Side chains at the interface of a minibinder and a serine/threonine protein phosphatase

The target was a serine/threonine protein phosphatase from Lachnospiraceae, or possibly one domain of it: MDTDIFEQFPDRETFDKYWNENYQPVTYEDVREAFTDFVKSADGHIYLSDYEEKGLISREDFKENLSQEAQFTFEDGLTEVFYDKNPELYETAFALYEESKLTGKGDASVAQTFHETFRALYAEFLDRLYDEVLAAWQH

The starting design was a minibinder of 69 residues: GIEFSPEEQAAVHLVADVMFGMDPSLNLSEEQLREVLAETKKLFAKYGDSKEARRKIKREVRKRIRELQ

The site lay on target helices and had two parts. Binder helix 1 faced an aromatic patch around target Tyr90, Phe94, Tyr97 and Phe114. Binder helix 3 laid basic side chains across target Phe72, beside the acidic Glu75 and Asp76. All structures, like the effects of all substitutions, were computed rather than measured. Each candidate was made from the running best, initially the starting design, and compared with it.

Under Arg66His, the predicted affinity of the binder did not move. The arginine, on helix 3, had rested against target Gln68 and hydrogen bonded to target Gln71, while the shorter histidine made no lasting contact. Those polar interactions were probably worth little, as is common where water competes for them. Arginine stayed.

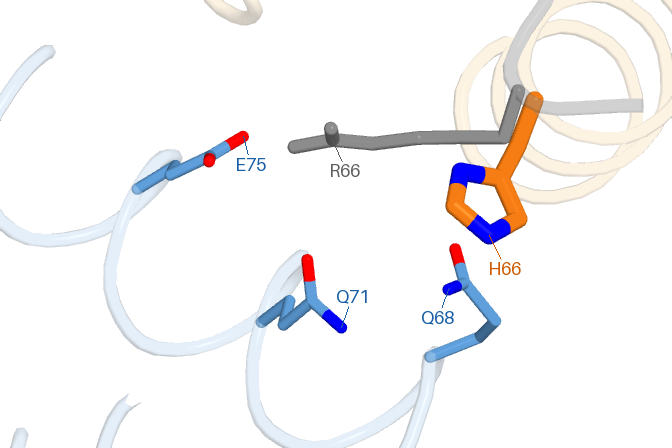
Binder Arg66His, with the old side chain in gray, the new one in orange, and target Gln68, Gln71 and Glu75 in blue. Here and below, any dashes link polar atoms that lie close in one sampled model; the description keeps to bonds found in a majority of the models.

Under Gly21Ala, computed affinity for the target held steady. This helix 1 position hydrogen bonded to target Arg119 through its backbone, which alanine did too. Binder Met19 lost contact with target Tyr97 at no apparent cost. The added methyl group seemed merely tolerated and was not kept.

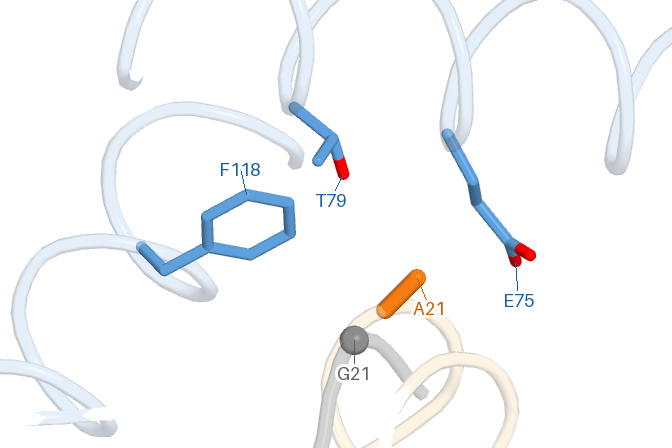
Binder Gly21Ala with target Glu75, Thr79 and Phe118.

Following Phe4Trp/Phe20Ser/Lys58Arg/Arg62Leu, the binder was predicted to bind less tightly. Binder Phe20, on helix 1, had nestled among target Tyr90, Ala93, Phe94, Tyr97, Phe114 and His115. Binder Lys58 and Arg62 had leaned on target Phe72, the arginine also pairing with target Glu75, while binder Phe4 had no regular partner. The candidate could not be placed reliably, so its new contacts were unknown. Losing the ring at position 20 and a salt bridge could both have hurt.

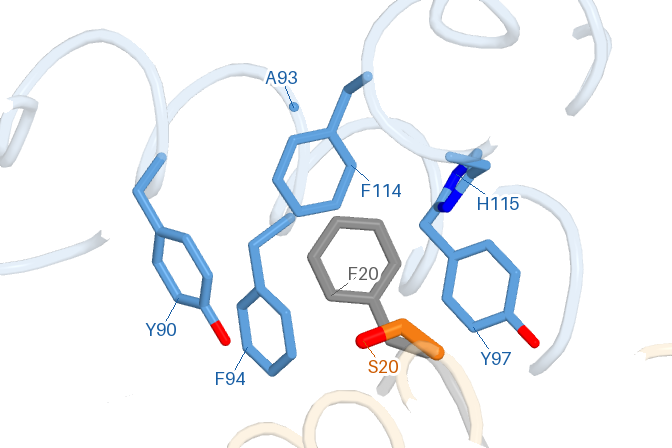
Binder Phe20Ser with target Tyr90, Phe94, Tyr97 and Phe114.

Under Phe20Val/Arg55Phe, the modelled affinity moved downward, and no dependable binding arrangement emerged. Valine is hydrophobic but reaches much less far than phenylalanine. On helix 3, replacing Arg55 removed the charge that had paired with target Asp76. Either substitution could have been responsible.

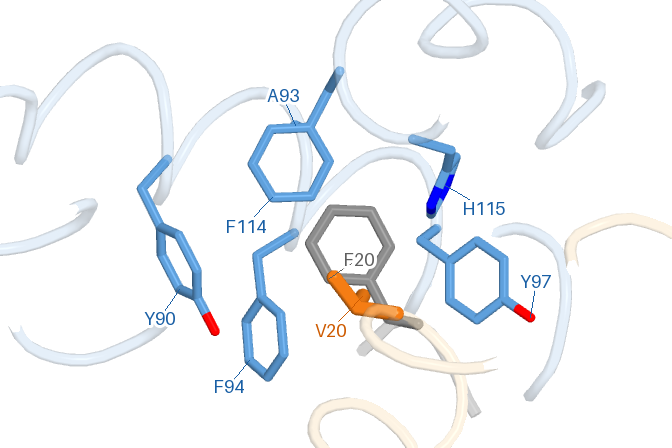
Binder Phe20Val with target Tyr90, Ala93, Phe94 and Tyr97.

Under Phe20Leu, predicted affinity for the target went down, and the binder's placement was again uncertain. This candidate isolated position 20. Leucine is often a mild replacement for phenylalanine, so hydrophobicity alone appeared insufficient. The target's aromatic pocket probably needed the size and flat face of a ring.

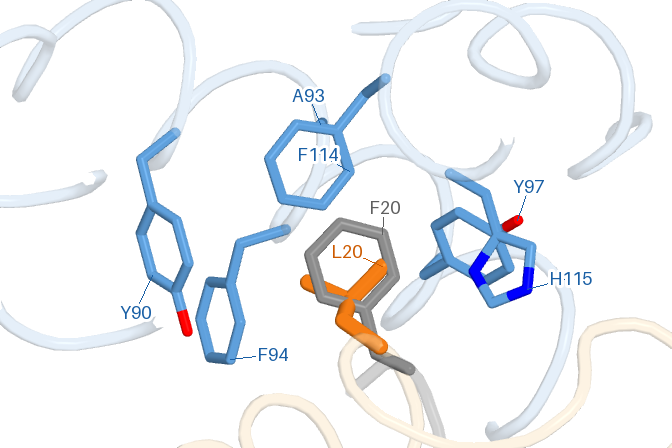
Binder Phe20Leu with target Tyr90, Phe94, Tyr97 and Phe114.

Following Ile2Phe, the binder was expected to bind as tightly as the running best. Neither side chain, in the loop at the binder's amino terminus, touched the target consistently. Extra hydrophobic surface presumably earned nothing without a partner to cover, and isoleucine remained.

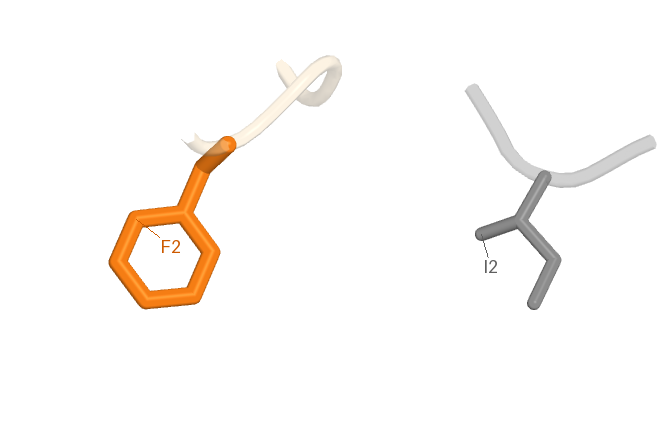
Binder Ile2Phe, with the old binder laid onto the new pose and no target residue near enough to draw.

Under Phe20Arg/Arg62Glu, the computed affinity moved downward. With no trustworthy structure for the candidate, only the old contacts offered an explanation. Arginine would have brought a charge into the aromatic pocket, and glutamate would have faced target Glu75, turning a salt bridge into a likely repulsion.

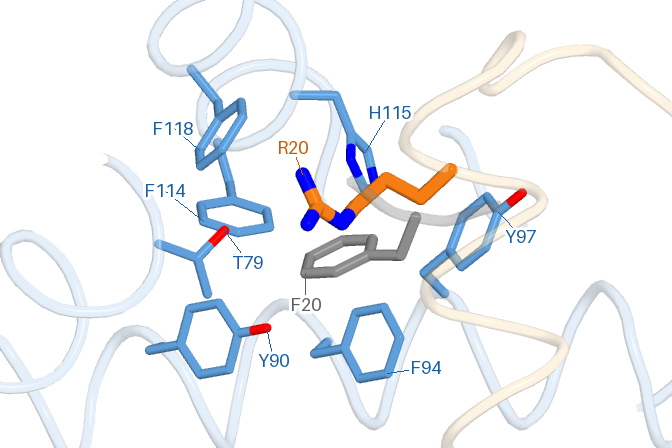
Binder Phe20Arg with target Tyr90, Phe94, Tyr97, Phe114 and Phe118.

Under Phe4Asp/Phe20Ile/Arg55Leu/Lys58Leu, modelled affinity for the target went down, and the complex was too uncertain to assign contacts. The binder had given up its ring in the pocket along with two positive charges near target Phe72, including the partner of target Asp76. Both losses were plausible causes, though neither could be separated from the change in the binder's terminal loop.

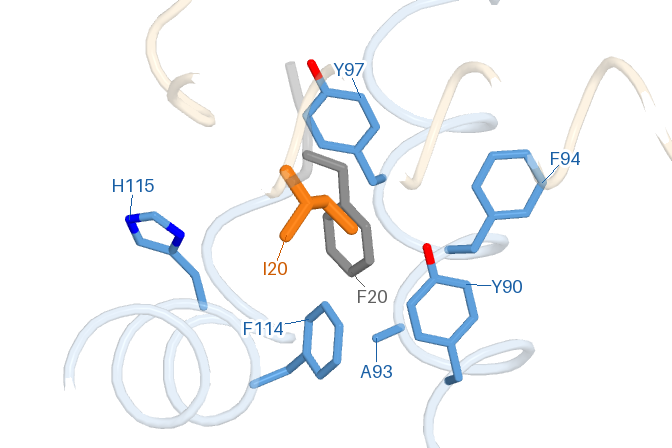
Binder Phe20Ile with target Tyr90, Phe94, Tyr97 and His115.

Following Phe20Glu/Lys58Gln, the binder was predicted to hold the target less tightly, and it found no well-defined position. Burying a carboxylate among aromatic rings strips away its water without supplying a countercharge. That seemed the likelier problem, although glutamine also replaced a lysine that had lain on target Phe72. The starting design remained the running best.

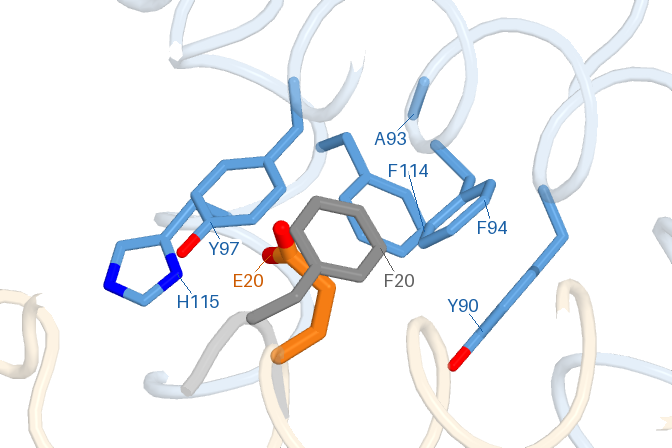
Binder Phe20Glu with target Tyr90, Phe94, Tyr97 and Phe114.

Under Ala16Leu, the predicted affinity moved sharply upward. Alanine, one helical turn from binder Phe20, had reached only target Phe94. Leucine kept that contact and extended to target Tyr97, Glu98, Lys101 and Leu102. It probably filled a hollow lined by rings, a leucine and the carbon stems of charged side chains. Nearby, binder Phe20 and Pro24 gained contact with target Ala111, and binder Asp23 with target His115. Some contacts lapsed, including binder Met19 with target Tyr97 and binder Lys58 with target Phe72. This candidate became the running best.

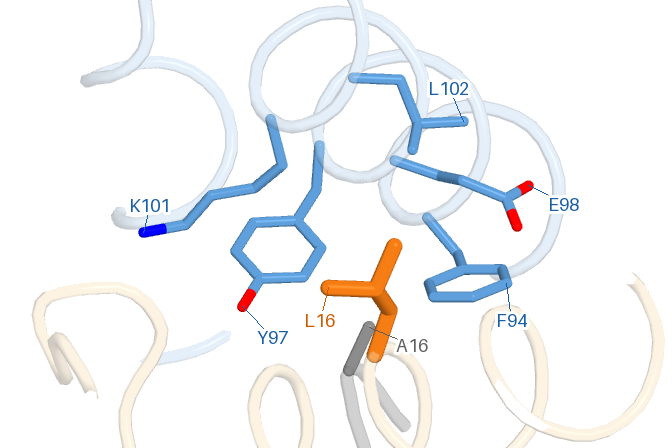
Binder Ala16Leu with target Phe94, Tyr97, Glu98, Lys101 and Leu102.

Under Phe20Ile, computed affinity for the target went down steeply. Isoleucine still met target Phe94, Tyr97, Ala111 and Phe114, but no longer reached Tyr90 or Ala93. The hydrogen bond from binder His13 to target Glu98 also disappeared. The shorter, branched side chain apparently filled only part of the pocket, and binder Leu16 did not make the ring dispensable.

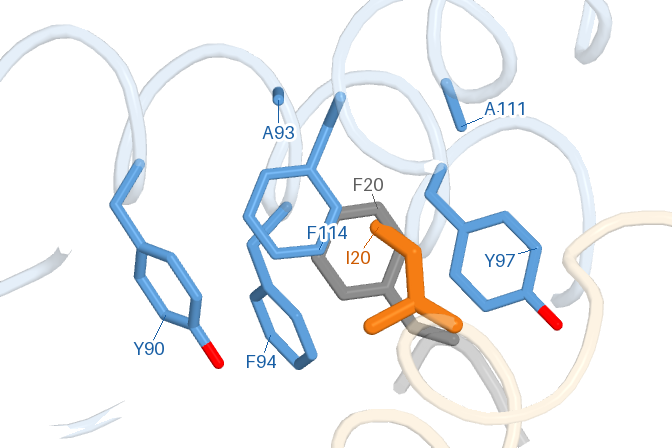
Binder Phe20Ile with target Tyr90, Ala93, Phe94, Tyr97, Ala111 and Phe114.

Following Asp17Trp/Met22Gln/Asp23Thr/Lys63Leu, the binder was expected to bind far less tightly. On helix 1, tryptophan lay against target Tyr83, Tyr90 and Phe94 but gave up aspartate's hydrogen bond to Tyr90, while position 22 only grazed the target before and after. In the following loop, position 23 shifted from target His115 to Phe118, and binder Pro24 left target Tyr97 and Ala111. Binder Leu63 touched target Phe72, as the lysine had. A displaced loop may have outweighed the tryptophan's added contact, but no single substitution could be blamed.

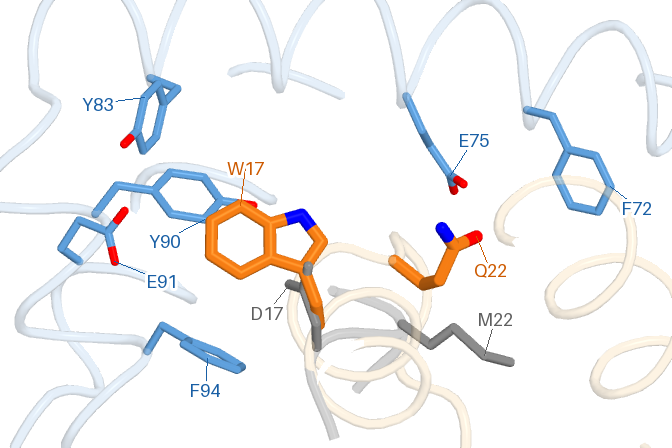
Binder Asp17Trp/Met22Gln with target Phe72, Glu75, Tyr83, Tyr90 and Phe94.

Under Leu16Arg/Asp17Leu/Phe20Ile/Asn27Tyr, the modelled affinity moved far downward, leaving no reliable picture of the complex. Phe20Ile had already been very costly alone. The other substitutions put a charge in place of the well-packed leucine and removed side chains that had hydrogen bonded to target Tyr90 and Lys101. Whether they added to the harm was unclear.

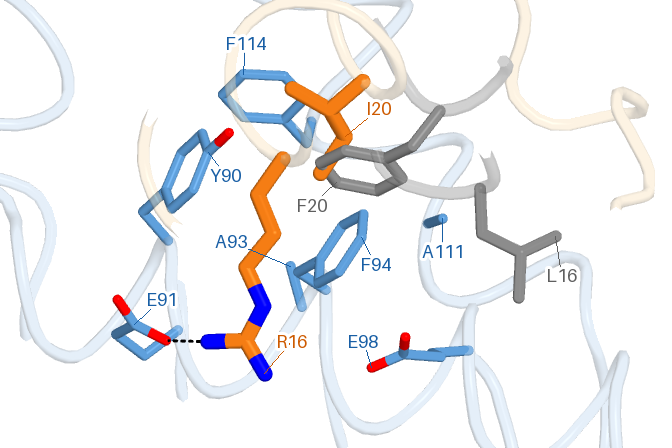
Binder Leu16Arg/Phe20Ile with target Tyr90, Phe94, Glu98 and Phe114.

Under Asp17Arg/Gly21Glu, predicted affinity for the target went up. Arginine preserved the hydrogen bond to target Tyr90 and the contact with Phe94, and it added packing against Tyr90 and a salt bridge to target Glu91. One turn along helix 1, glycine had only brushed target His115, whereas glutamate lay against Tyr90 and hydrogen bonded to it. Long polar side chains probably suited this pocket rim because their stems could cover a ring while their tips found partners. Both substitutions were carried forward, with the credit undivided.

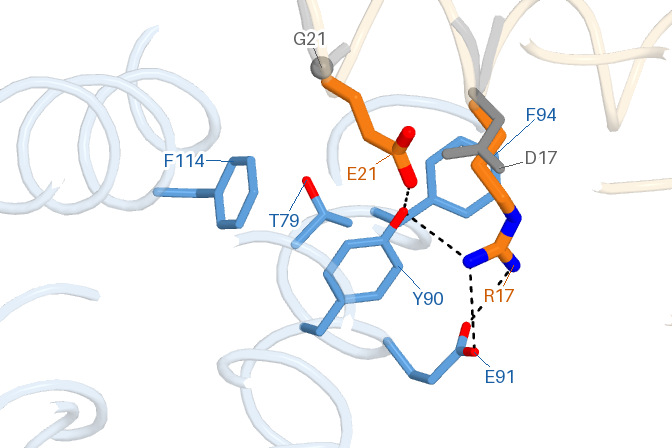
Binder Asp17Arg/Gly21Glu with target Thr79, Tyr90, Glu91 and Phe94.

Following Leu16Tyr/Arg17Met, the binder was predicted to bind about as tightly as the running best. Tyrosine retained the leucine's neighbours except target Glu98. Methionine touched only target Phe94, losing the links to Tyr90 and Glu91, while binder Phe4 settled against target Leu102. Either the arginine's interactions mattered little or the other changes made up for them. Neither substitution was kept.

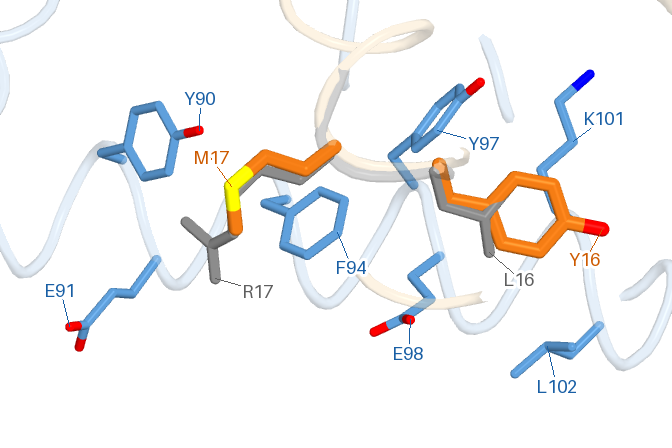
Binder Leu16Tyr/Arg17Met with target Tyr90, Glu91, Phe94, Tyr97 and Leu102.

Under Asn27Glu/Leu37Val/Lys63Trp/Arg66Leu, the computed affinity moved upward. On helix 3, lysine had touched only target Phe72, but tryptophan spread over target Gln68, Glu69 and Phe72 and hydrogen bonded to Glu69. An indole offers both a broad face and a hydrogen bond donor, a plausible match for this mixed surface. Binder Leu66 rested on target Gln68, where the arginine had most recently lain on Phe72. In the binder's loop, Glu27 replaced a hydrogen bond to target Lys101 with a salt bridge. Position 37, on helix 2, had no stable target contact in either form.

Elsewhere, binder Ile2 and Phe4 engaged target Leu102, binder Leu16 lost contact with target Lys101, and binder Glu21 came near the like charge of target Asp76. The gain could not be assigned to one substitution, and all four entered the running best.

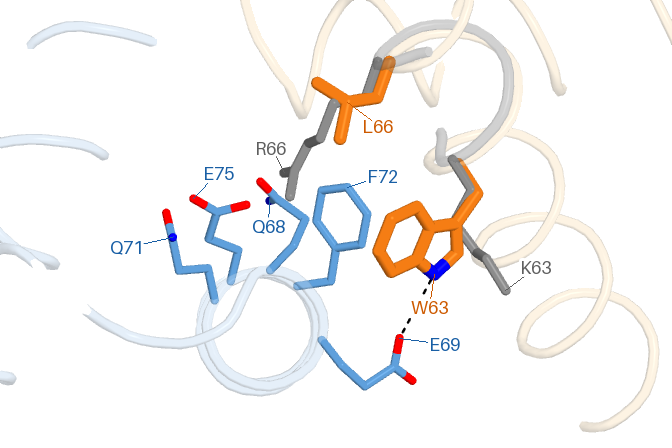
Binder Lys63Trp/Arg66Leu with target Gln68, Glu69 and Phe72.

Under Gly1Ser, modelled affinity for the target held steady. Both residues, at the very start of the binder, only skimmed target Leu102 and Thr103. The added hydroxyl apparently found nothing useful to do, and glycine stayed.

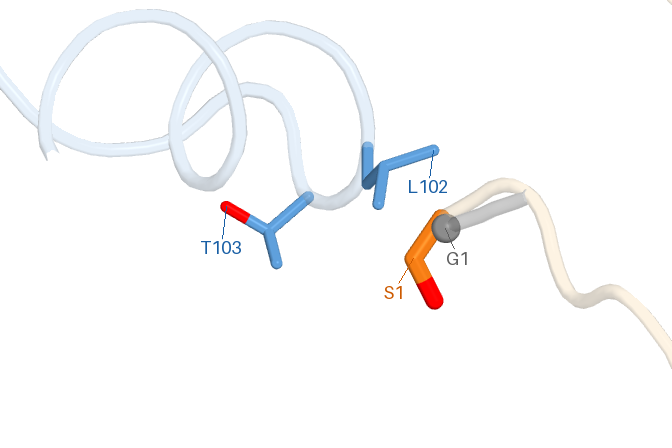
Binder Gly1Ser with target Leu102 and Thr103.

Following His13Arg/Leu16Tyr/Trp63Lys/Leu66Arg, the binder was expected to bind less tightly. Binder Arg13 turned a hydrogen bond with target Glu98 into a salt bridge, and binder Arg66 traded target Gln68 for Gln71 and Phe72. Binder Lys63, however, lost the tryptophan's hold on target Glu69. Binder Tyr16 gained target Lys101 but lost Glu98 and Leu102, and the binder's terminal loop also let go of Leu102. Lost packing may have outweighed the new polar links. The candidate was set aside.

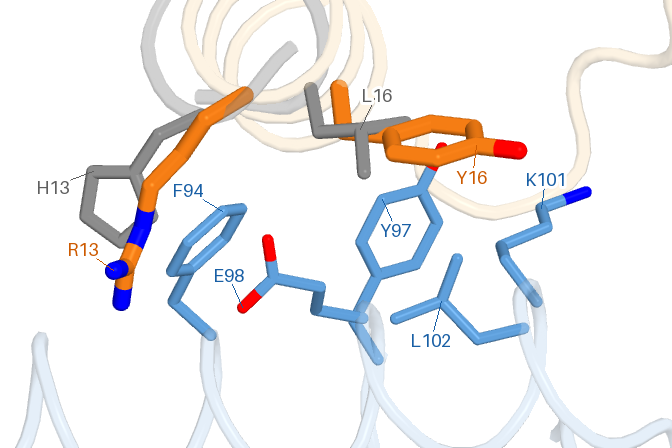
Binder His13Arg/Leu16Tyr with target Phe94, Tyr97, Glu98, Lys101 and Leu102.

The best design overall carried Ala16Leu/Asp17Arg/Gly21Glu/Asn27Glu/Leu37Val/Lys63Trp/Arg66Leu. Its interface was modelled with confidence, and it was predicted to bind far more tightly than the start.

Its sequence was: GIEFSPEEQAAVHLVLRVMFEMDPSLELSEEQLREVVAETKKLFAKYGDSKEARRKIKREVRWRILELQ

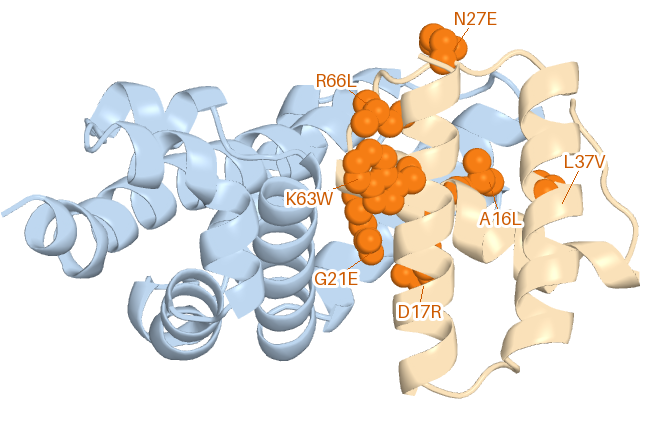
The whole final complex, with the target in pale blue, the binder in pale orange and the side chains that differ from the start as orange spheres.

Against this target, the predictions favored two hydrophobic anchors on binder helix 1. Position 20 called for phenylalanine in the pocket formed by target Tyr90, Phe94, Tyr97 and Phe114. Position 16 called for a larger side chain than alanine, reaching toward target Leu102. Leucine had the clearest support there, while tyrosine appeared only in combinations, one neutral and one unfavorable.

Around these anchors, the predictions favored long polar side chains, with binder Arg17 and Glu21 at target Tyr90 and binder Glu27 opposite target Lys101, along with binder Trp63 over target Glu69 and Phe72. These preferences came from grouped substitutions and were less certain, and Arg17 was replaceable in one combination. In the best design, binder Arg55, Arg59 and Arg62 also matched the acidic strip of target Glu69, Glu75, Asp76 and Glu80, though their worth was never tested alone. The predictions argued most firmly against aliphatic side chains at binder position 20, and candidates with polar or charged residues there also fared worse. Single substitutions near the binder's ends brought no predicted benefit.